The binder covered a mostly helical surface on a MarR family DNA-binding transcriptional regulator from Cytophagales. This surface ran from methionine, glycine and aromatic residues, across a polar middle, to a pair of arginines.

Target sequence: MEMQLVNEYHRLIKNLHMTDGYIFNYFGQKLAPFDLSVQQYITLRRLSEVYPSSLTAGELKEKMTDVNSDMTRLTDRLVAKNLIVREVDPQNRRRVNLRLTEESYRFVETVAIEFKNFESIVSHLTDDEVRTMNTLLEKIRNR

Starting sequence of the 82-residue minibinder: DPRDSPAFQELAEEARRFVRDYLRENGVDFDEDELEDVEMDDQDSQQEFTIRLMQRNPGVNPDVFYELNYIFSLARYALAQV

Here is the predicted structure of the unmutated complex.
């Protein structure tokens, strides 16, 4: 009977969610003083990587590691905070580009200083443990 | 708009009630008005709520809030199917 093994598979799935929640809450607490959610910060970071250029909502969604089906609400919140602007492409009016302002680019750099050492959240693991965990997590996703 | 459908609204309210019961069972102090304002299909709204709960409840086992993130993720998945 494999009943104990089945319980360990369920425990693994729960541990993945608990660990994700731990990391998500950790960064959420660090971002709260800046009035940013984790997803808002990731969005701003992706735009800063191409600044002063821009990305469409579709290009931005492809650069997000999390499946977020509501890029419209996310970007609406950032526009309302004056952190990004929407620009209609004069060569293609169906194309809307998202870009940081110069002020928001500098703001994102300030926030990024707080995350300079974010790897410290897992620095208690050995190099071998980190490598093994990365391999196993990728294997779960068919890597 | 799928958010206006009765099926979506009913599922969202069922998920909110599940969250409320979960918080009560774990002794979490929370504001009912804040919970009513949570968008059950929106991670930003849920994260804002969860961070406020953690700040209000420093004596509660942090695992409670890690599990809450999982519960919210299930709600988002279910509402996305409607």
């Amino acid at each position: 009977m494999e009943m104990q093994l089945v319980n360990e598979y369920h425990r693994l799935i729960k541990n993945l969610h608990m660990t994700d929640g731990y990391i998500f809450n950790y960064f959420g607490q660090k971002l709260a003083p800046f009035d940013l959610s984790v997803q808002q910060y990731i969005t701003l970071r992706r735009l800063s990587e191409v600044y002063p250029s821009s990305l469409t909502a579709g290009e931005l969604k492809e650069k997000m590691t999390d499946v977020n089906s509501d890029m419209t609400r996310l970007t609406d919140r950032l526009v309302a905070k004056n952190l990004i602007v929407r620009e209609v492409d004069p060569q293609n009016r169906r194309r809307v580009n998202l870009r940081l302002t110069e002020e928001s680019y500098r703001f994102v750099e300030t926030v990024a200083i707080e995350f300079k050492n974010f790897e410290s959240i897992v620095s208690h693991l050995t190099d071998d443990e980190v490598r093994t965990m990365n391999t196993l997590l990728e294997k779960i996703r068919n890597r | 708009d799928p958010r206006d459908s009765p099926a979506f609204q009913e599922l969202a309210e069922e998920a909110r009630r599940f969250v409320r019961d979960y918080l009560r069972e774990n002794g979490v102090d929370f504001d009912e008005d804040e919970l009513e304002d949570v968008e059950m299909d929106d991670q930003d709204s849920q994260q804002e709520f969860t961070i406020r709960l953690m700040q209000r409840n420093p004596g509660v086992n942090p695992d409670v809030f890690y599990e809450l993130n999982y519960i919210f993720s299930l709600a988002r998945y279910a509402l996305a199917q409607v």

All structures and binding outcomes here were computed, and none was checked by experiment. Each trial edited the best binder so far, called the reference, and was compared with it.

## Trial 1

In Asp44Asn + Tyr66Glu + Tyr70Glu, Asp44 had hydrogen-bonded to the target's Ser37 and Gln40 and paired with its Arg77. Tyr66 had rested on the target's Met18, Gly21 and Tyr22, and Tyr70 on its His17. When these edits entered the reference, predicted binding weakened. No reliable pose emerged, leaving the cause unclear.

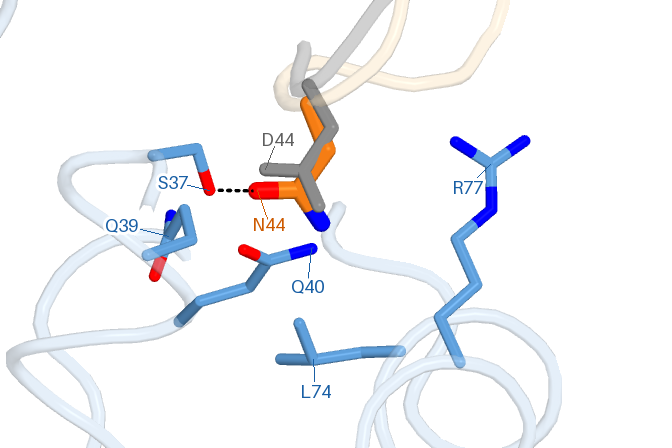
Asp44Asn near target Ser37, Gln40 and Arg77, with the old side chain gray, the new one orange and target residues blue. In every panel, a dashed line is a polar contact in that particular model; the text goes by what most predictions agree on, which may be fewer bonds.

## Trial 2

Asp42Ser + Glu67Ile + Tyr70Ile changed the partners of the target's Arg73 and Arg77 (Asp42), Lys14 (Glu67) and His17 (Tyr70). The prediction was much reduced binding. The binder could not be placed confidently, perhaps because it had lost acids facing positive charges.

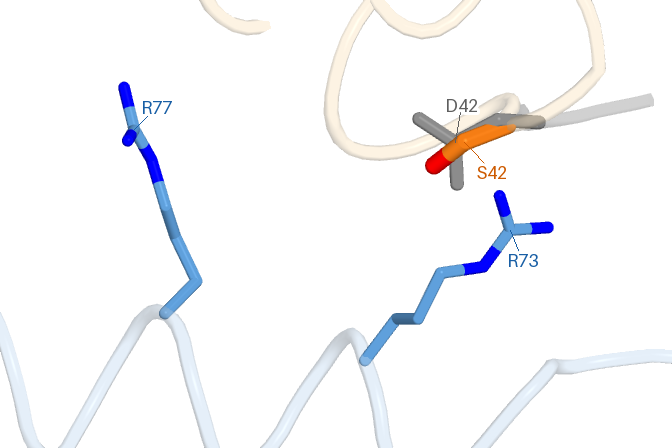
Asp42Ser beside target Arg73 and Arg77.

## Trial 3

In Gln47Glu + Ile51Leu + Ala80Asn, Gln47 had hydrogen-bonded to the backbone of the target's Phe24 and Val38, and Ile51 had touched its Gly28 and Gln29. Ala80 had no steady partner. With these edits, the modelled binder held less firmly. Glu47 kept only packing on Phe24, and Leu51 only on Gly28. Glutamate lacks glutamine's hydrogen-bond donor, a plausible contributor.

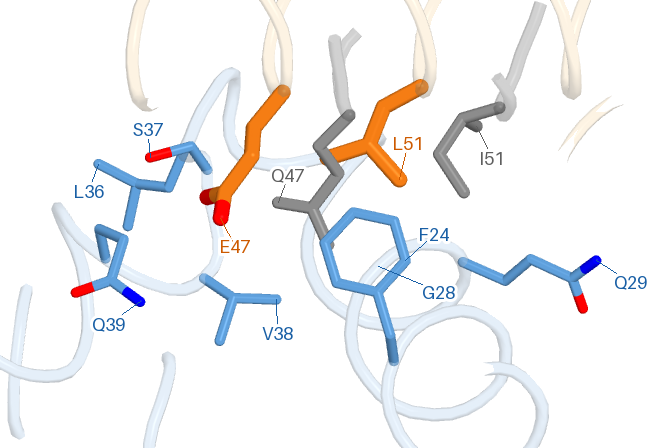
Gln47Glu + Ile51Leu near target Phe24, Gly28, Gln29 and Val38.

## Trial 4

Asp42His + Asp63Gln + Tyr70Gln replaced residues touching the target's arginine pair, Met18 and His17, respectively. Once they were introduced, computed binding weakened. His42 lay against Arg73 without bridging to Arg77, Gln63 only grazed Met18, and Gln70 had no lasting contact. Any of these losses could have mattered.

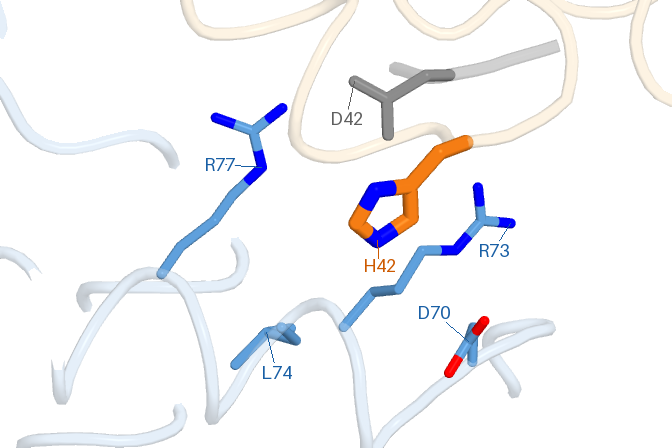
Asp42His beside target Arg73 and Arg77.

## Trial 5

In Glu39Gln + Asp42Tyr + Met54Thr, both acids had faced the target's arginines, while Met54 had lain across its Asn25 and Gln29. The predicted effect was a large loss of binding. No dependable pose was found. Removing neighbouring negative charges together may have been costly.

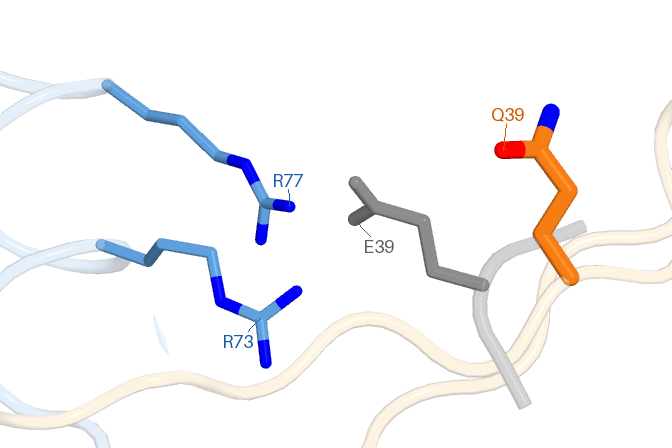
Glu39Gln near target Arg73 and Arg77, with the variant laid onto the earlier design's pose.

## Trial 6

In Arg3Trp + Glu39Leu + Gln43Glu, Arg3 had paired with the target's Asp70, and Glu39 with its arginines. Gln43 had touched the target's Phe24 and hydrogen-bonded to its Gln39. This binder was expected to hold far less firmly. Its placement was uncertain, so no single lost contact could be blamed.

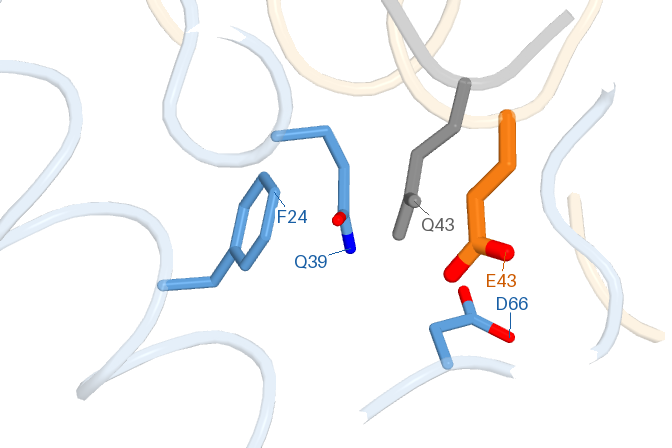
Gln43Glu near target Phe24 and Gln39.

## Trial 7

Asp42Glu + Phe65Glu lengthened an acid paired with the target's Arg77 and replaced a ring that brushed its Asn25. With both in the reference, predicted binding weakened sharply, and no trustworthy pose remained. Position 42 had kept its charge, so either its reach mattered or the binder needed Phe65, perhaps for folding.

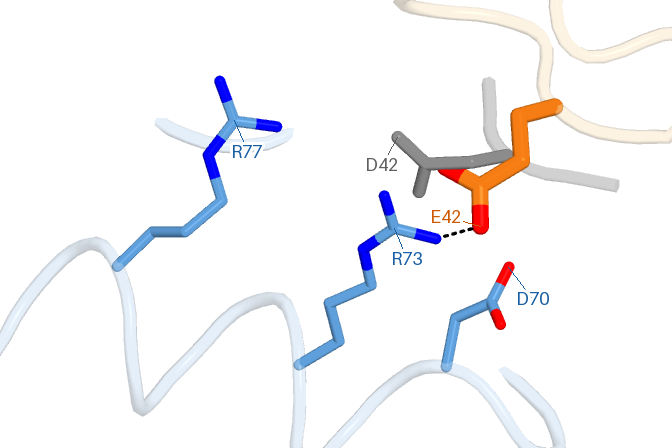
Asp42Glu near target Asp70, Arg73 and Arg77.

## Trial 8

Asp42Ser + Ile51Val shrank residues touching the target's arginines and its Gly28 and Gln29, respectively. The calculation indicated reduced binding. Val51 kept both partners, whereas Ser42 lost the Arg77 salt bridge and scarcely reached Arg73. The missing acid was the likelier cause.

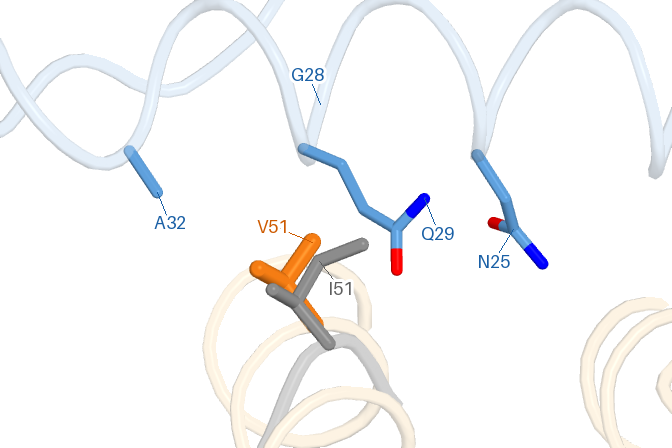
Ile51Val against target Gly28 and Gln29.

## Trial 9

In Arg3Gln + Asp63Ser, Arg3 had paired with the target's Asp70 while sitting near its like-charged Arg73, and Asp63 had touched its Met18. The modelled binder held about as firmly, and the reference stayed. Gln3 and Ser63 only skimmed Arg73 and Met18. Losing an attraction and a repulsion at position 3 may have balanced out.

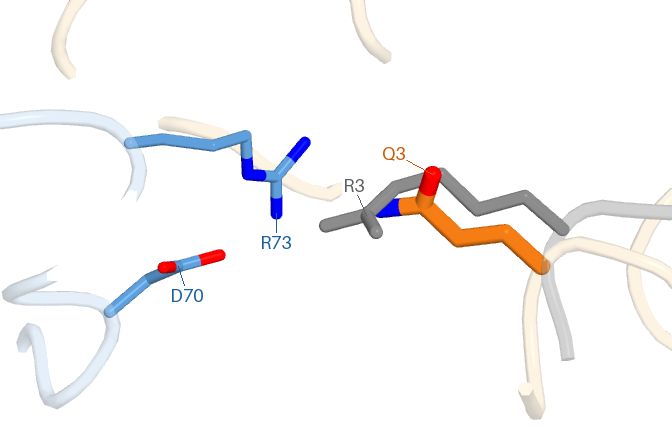
Arg3Gln near target Asp70 and Arg73.

## Trial 10

Arg3Lys + Gln47Lys + Ile51Leu altered the partners of the target's Asp70, its Phe24 and Val38 backbone, and its Gly28 and Gln29, respectively. When these were introduced, predicted binding fell steeply. No convincing pose formed. Lysine cannot both donate and accept hydrogen bonds as Gln47 could, which may have contributed.

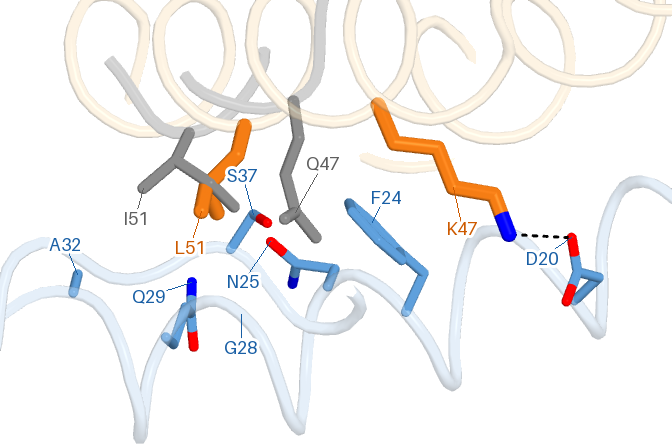
Gln47Lys + Ile51Leu near target Phe24, Gly28 and Gln29.

## Trial 11

In Glu48Gln + Tyr66Glu, Glu48 had no steady partner, while Tyr66 had covered the target's Met18, Gly21 and Tyr22. The prediction was enhanced binding, and this design became the reference. Gln48 lightly touched the target's Ser37 and Gln40, and Glu66 kept the tyrosine's partners. The ring was apparently dispensable, though the contacts did not explain the gain.

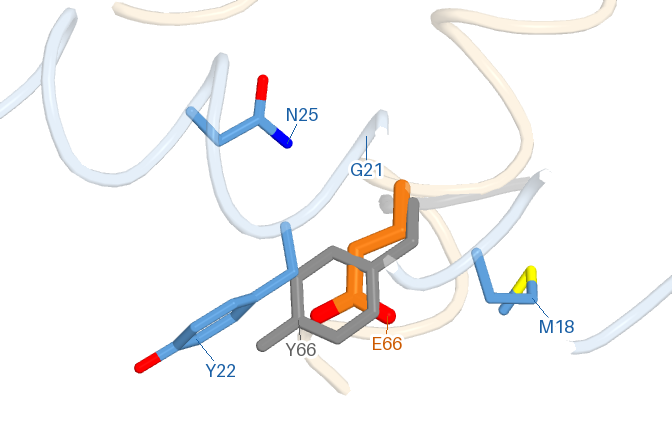
Tyr66Glu against target Met18, Gly21 and Tyr22.

## Trial 12

In Ile51Glu + Phe65Tyr, Ile51 had sat against the target's Gly28, and Phe65 had made a backbone hydrogen bond to its Asn25. The computed binder held much less firmly and had no well-defined pose. Burying a charge against glycine could have been costly, as could the added hydroxyl.

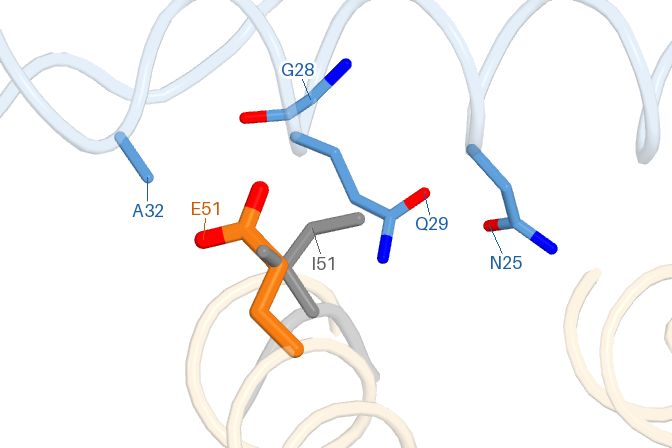
Ile51Glu near target Gly28 and Gln29.

## Trial 13

In Asp44Tyr + Asp63Leu, Asp44 had bonded to the target's Ser37, Gln40 and Arg77, and Asp63 had touched its Met18. When these entered the reference, predicted binding weakened greatly. Tyr44 kept the same neighbours without the hydrogen bonds or salt bridge, and Leu63 hardly met Met18. The binder's Gln47 also lost its bond to the target's Phe24 backbone. Bulk probably could not replace this polar network.

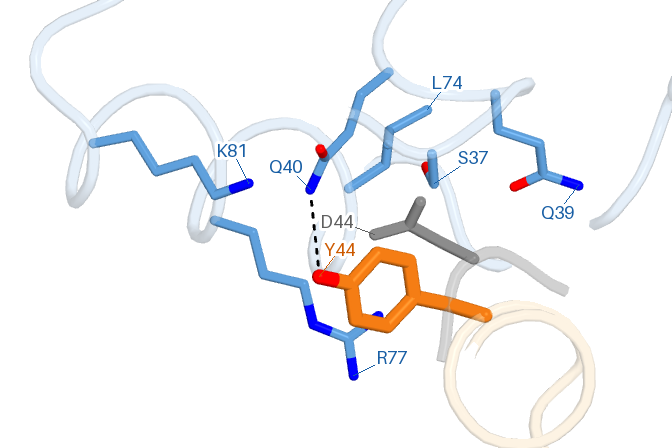
Asp44Tyr among target Ser37, Gln40 and Arg77.

## Trial 14

Arg3Tyr + Asp41Trp replaced salt-bridge partners of the target's Asp70 and Arg73, respectively. The model pointed to reduced binding. Tyr3 leaned on Arg73, Trp41 barely reached it, and the binder's Asp42 no longer packed there. Since trial 9 had tolerated losing Arg3, losing Asp41 seemed the likelier cause.

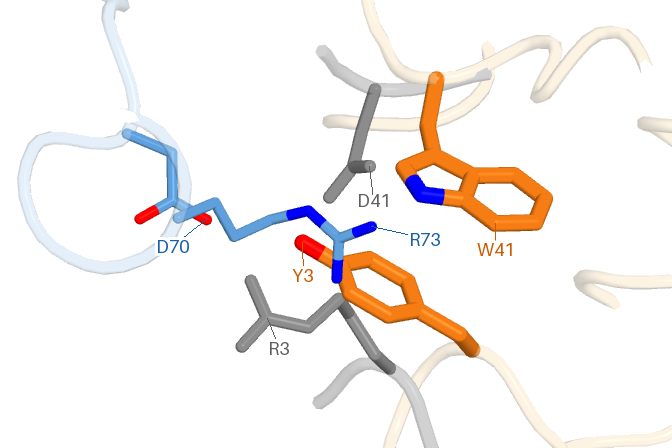
Arg3Tyr + Asp41Trp near target Asp70 and Arg73.

## Trial 15

In Gln43Met + Met54Arg, Gln43 had contacted the target's Phe24 and Gln39, and Met54 its Asn25 and Gln29. The binder was predicted to hold far less firmly, with no credible pose. Either removing a hydrogen-bonding amide or charging a packing position could have been responsible.

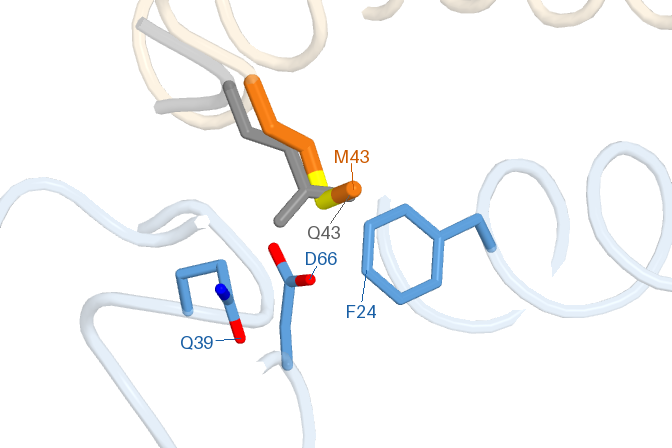
Gln43Met near target Phe24 and Gln39.

## Trial 16

In Glu39Trp + Glu66Ser, Glu39 had paired with the target's arginines, and Glu66 had rested on its Met18, Gly21 and Tyr22. With these introduced, computed binding was essentially unchanged, so the reference stayed. Trp39 packed on Arg73, while Ser66 touched Met18 and Gly21 and hydrogen-bonded to the Tyr22 backbone. These contacts may have offset the lost salt bridges.

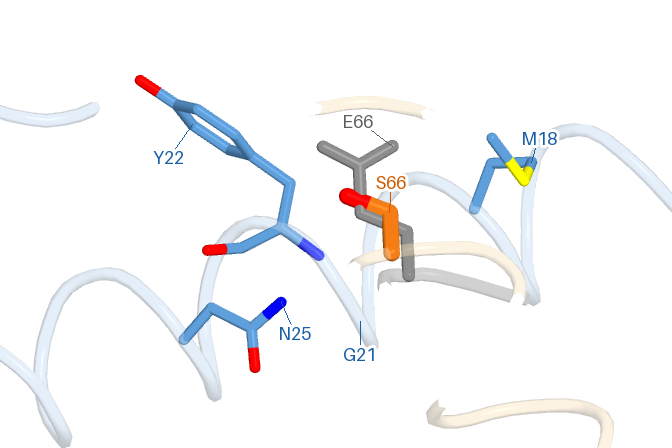
Glu66Ser beside target Met18, Gly21 and Tyr22.

## Trial 17

In Thr50Ile + Asp63Glu + Leu74Gln, Thr50 had grazed the target's Asn25, and Asp63 had touched its Met18. The binder's Leu74 had no steady partner. The prediction was stronger binding, making this the new reference. The edited positions kept the same contacts, while elsewhere the binder's Gln43 gained packing on the target's Gln39 and Arg3 lost its salt bridge. These shifts offered no clear explanation.

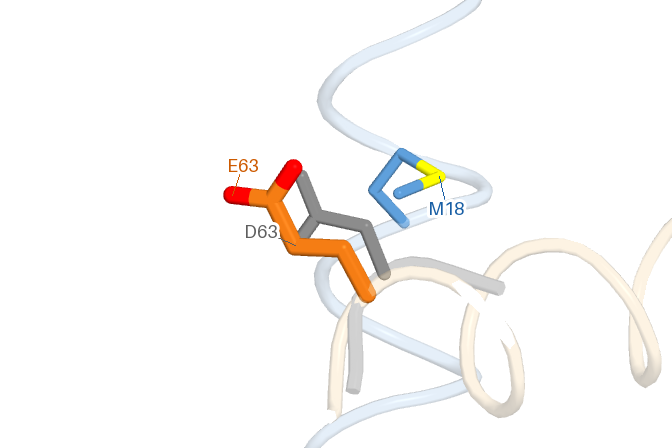
Asp63Glu beside target Met18.

## Trial 18

Ile50Thr + Glu66Tyr restored starting residues at positions that brushed the target's Asn25 and covered its Met18, Gly21 and Tyr22, respectively. The modelled binder held less firmly. Both positions kept their partners, although the binder's Glu67 lost its packing on Met18. This suggested that Ile50, Glu66 or both had been helping.

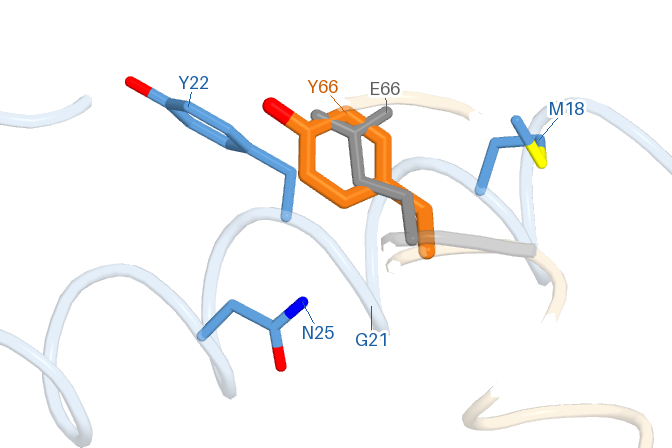
Glu66Tyr against target Met18, Gly21 and Tyr22.

## The resulting design

The best design came from trial 17 and carried Glu48Gln + Thr50Ile + Asp63Glu + Tyr66Glu + Leu74Gln. It was predicted to bind far better than the start, with a confidently modelled interface.

Final sequence: DPRDSPAFQELAEEARRFVRDYLRENGVDFDEDELEDVEMDDQDSQQQFIIRLMQRNPGVNPEVFEELNYIFSQARYALAQV

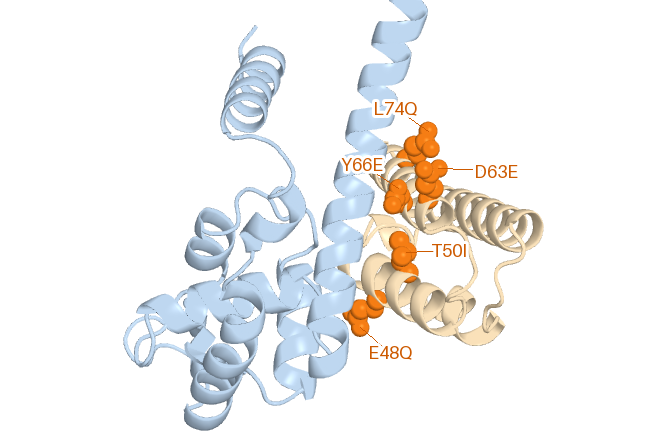
The whole final complex, with the target pale blue, the binder pale orange and side chains that differ from the start as orange spheres.

The predictions favored short acids at binder positions 41, 42 and 44, facing the target's Arg73 and Arg77, with Asp44 also bonding to its Ser37 and Gln40. In the middle, they favored the binder's Gln43 and Gln47, whose amides bonded to the target's Gln39 and to its Phe24 and Val38 backbone. They also favored nonpolar Ile51 and Met54 over the target's Asn25, Gly28 and Gln29.

Along the target's His17 to Asn25, the preferred binder offered Glu63, Glu66 and Glu67 for packing on Met18, Tyr70 for His17, and Phe65 and Asn69 for Asn25, though Asn69 was never varied. Positions 3, 39, 63 and 66 tolerated some substitutions.

Because edits always came in groups, these preferences remained inferences. The predictions argued against removing the short acids, replacing the central glutamines, putting charge at positions 51, 54 or 65, and giving up Tyr70.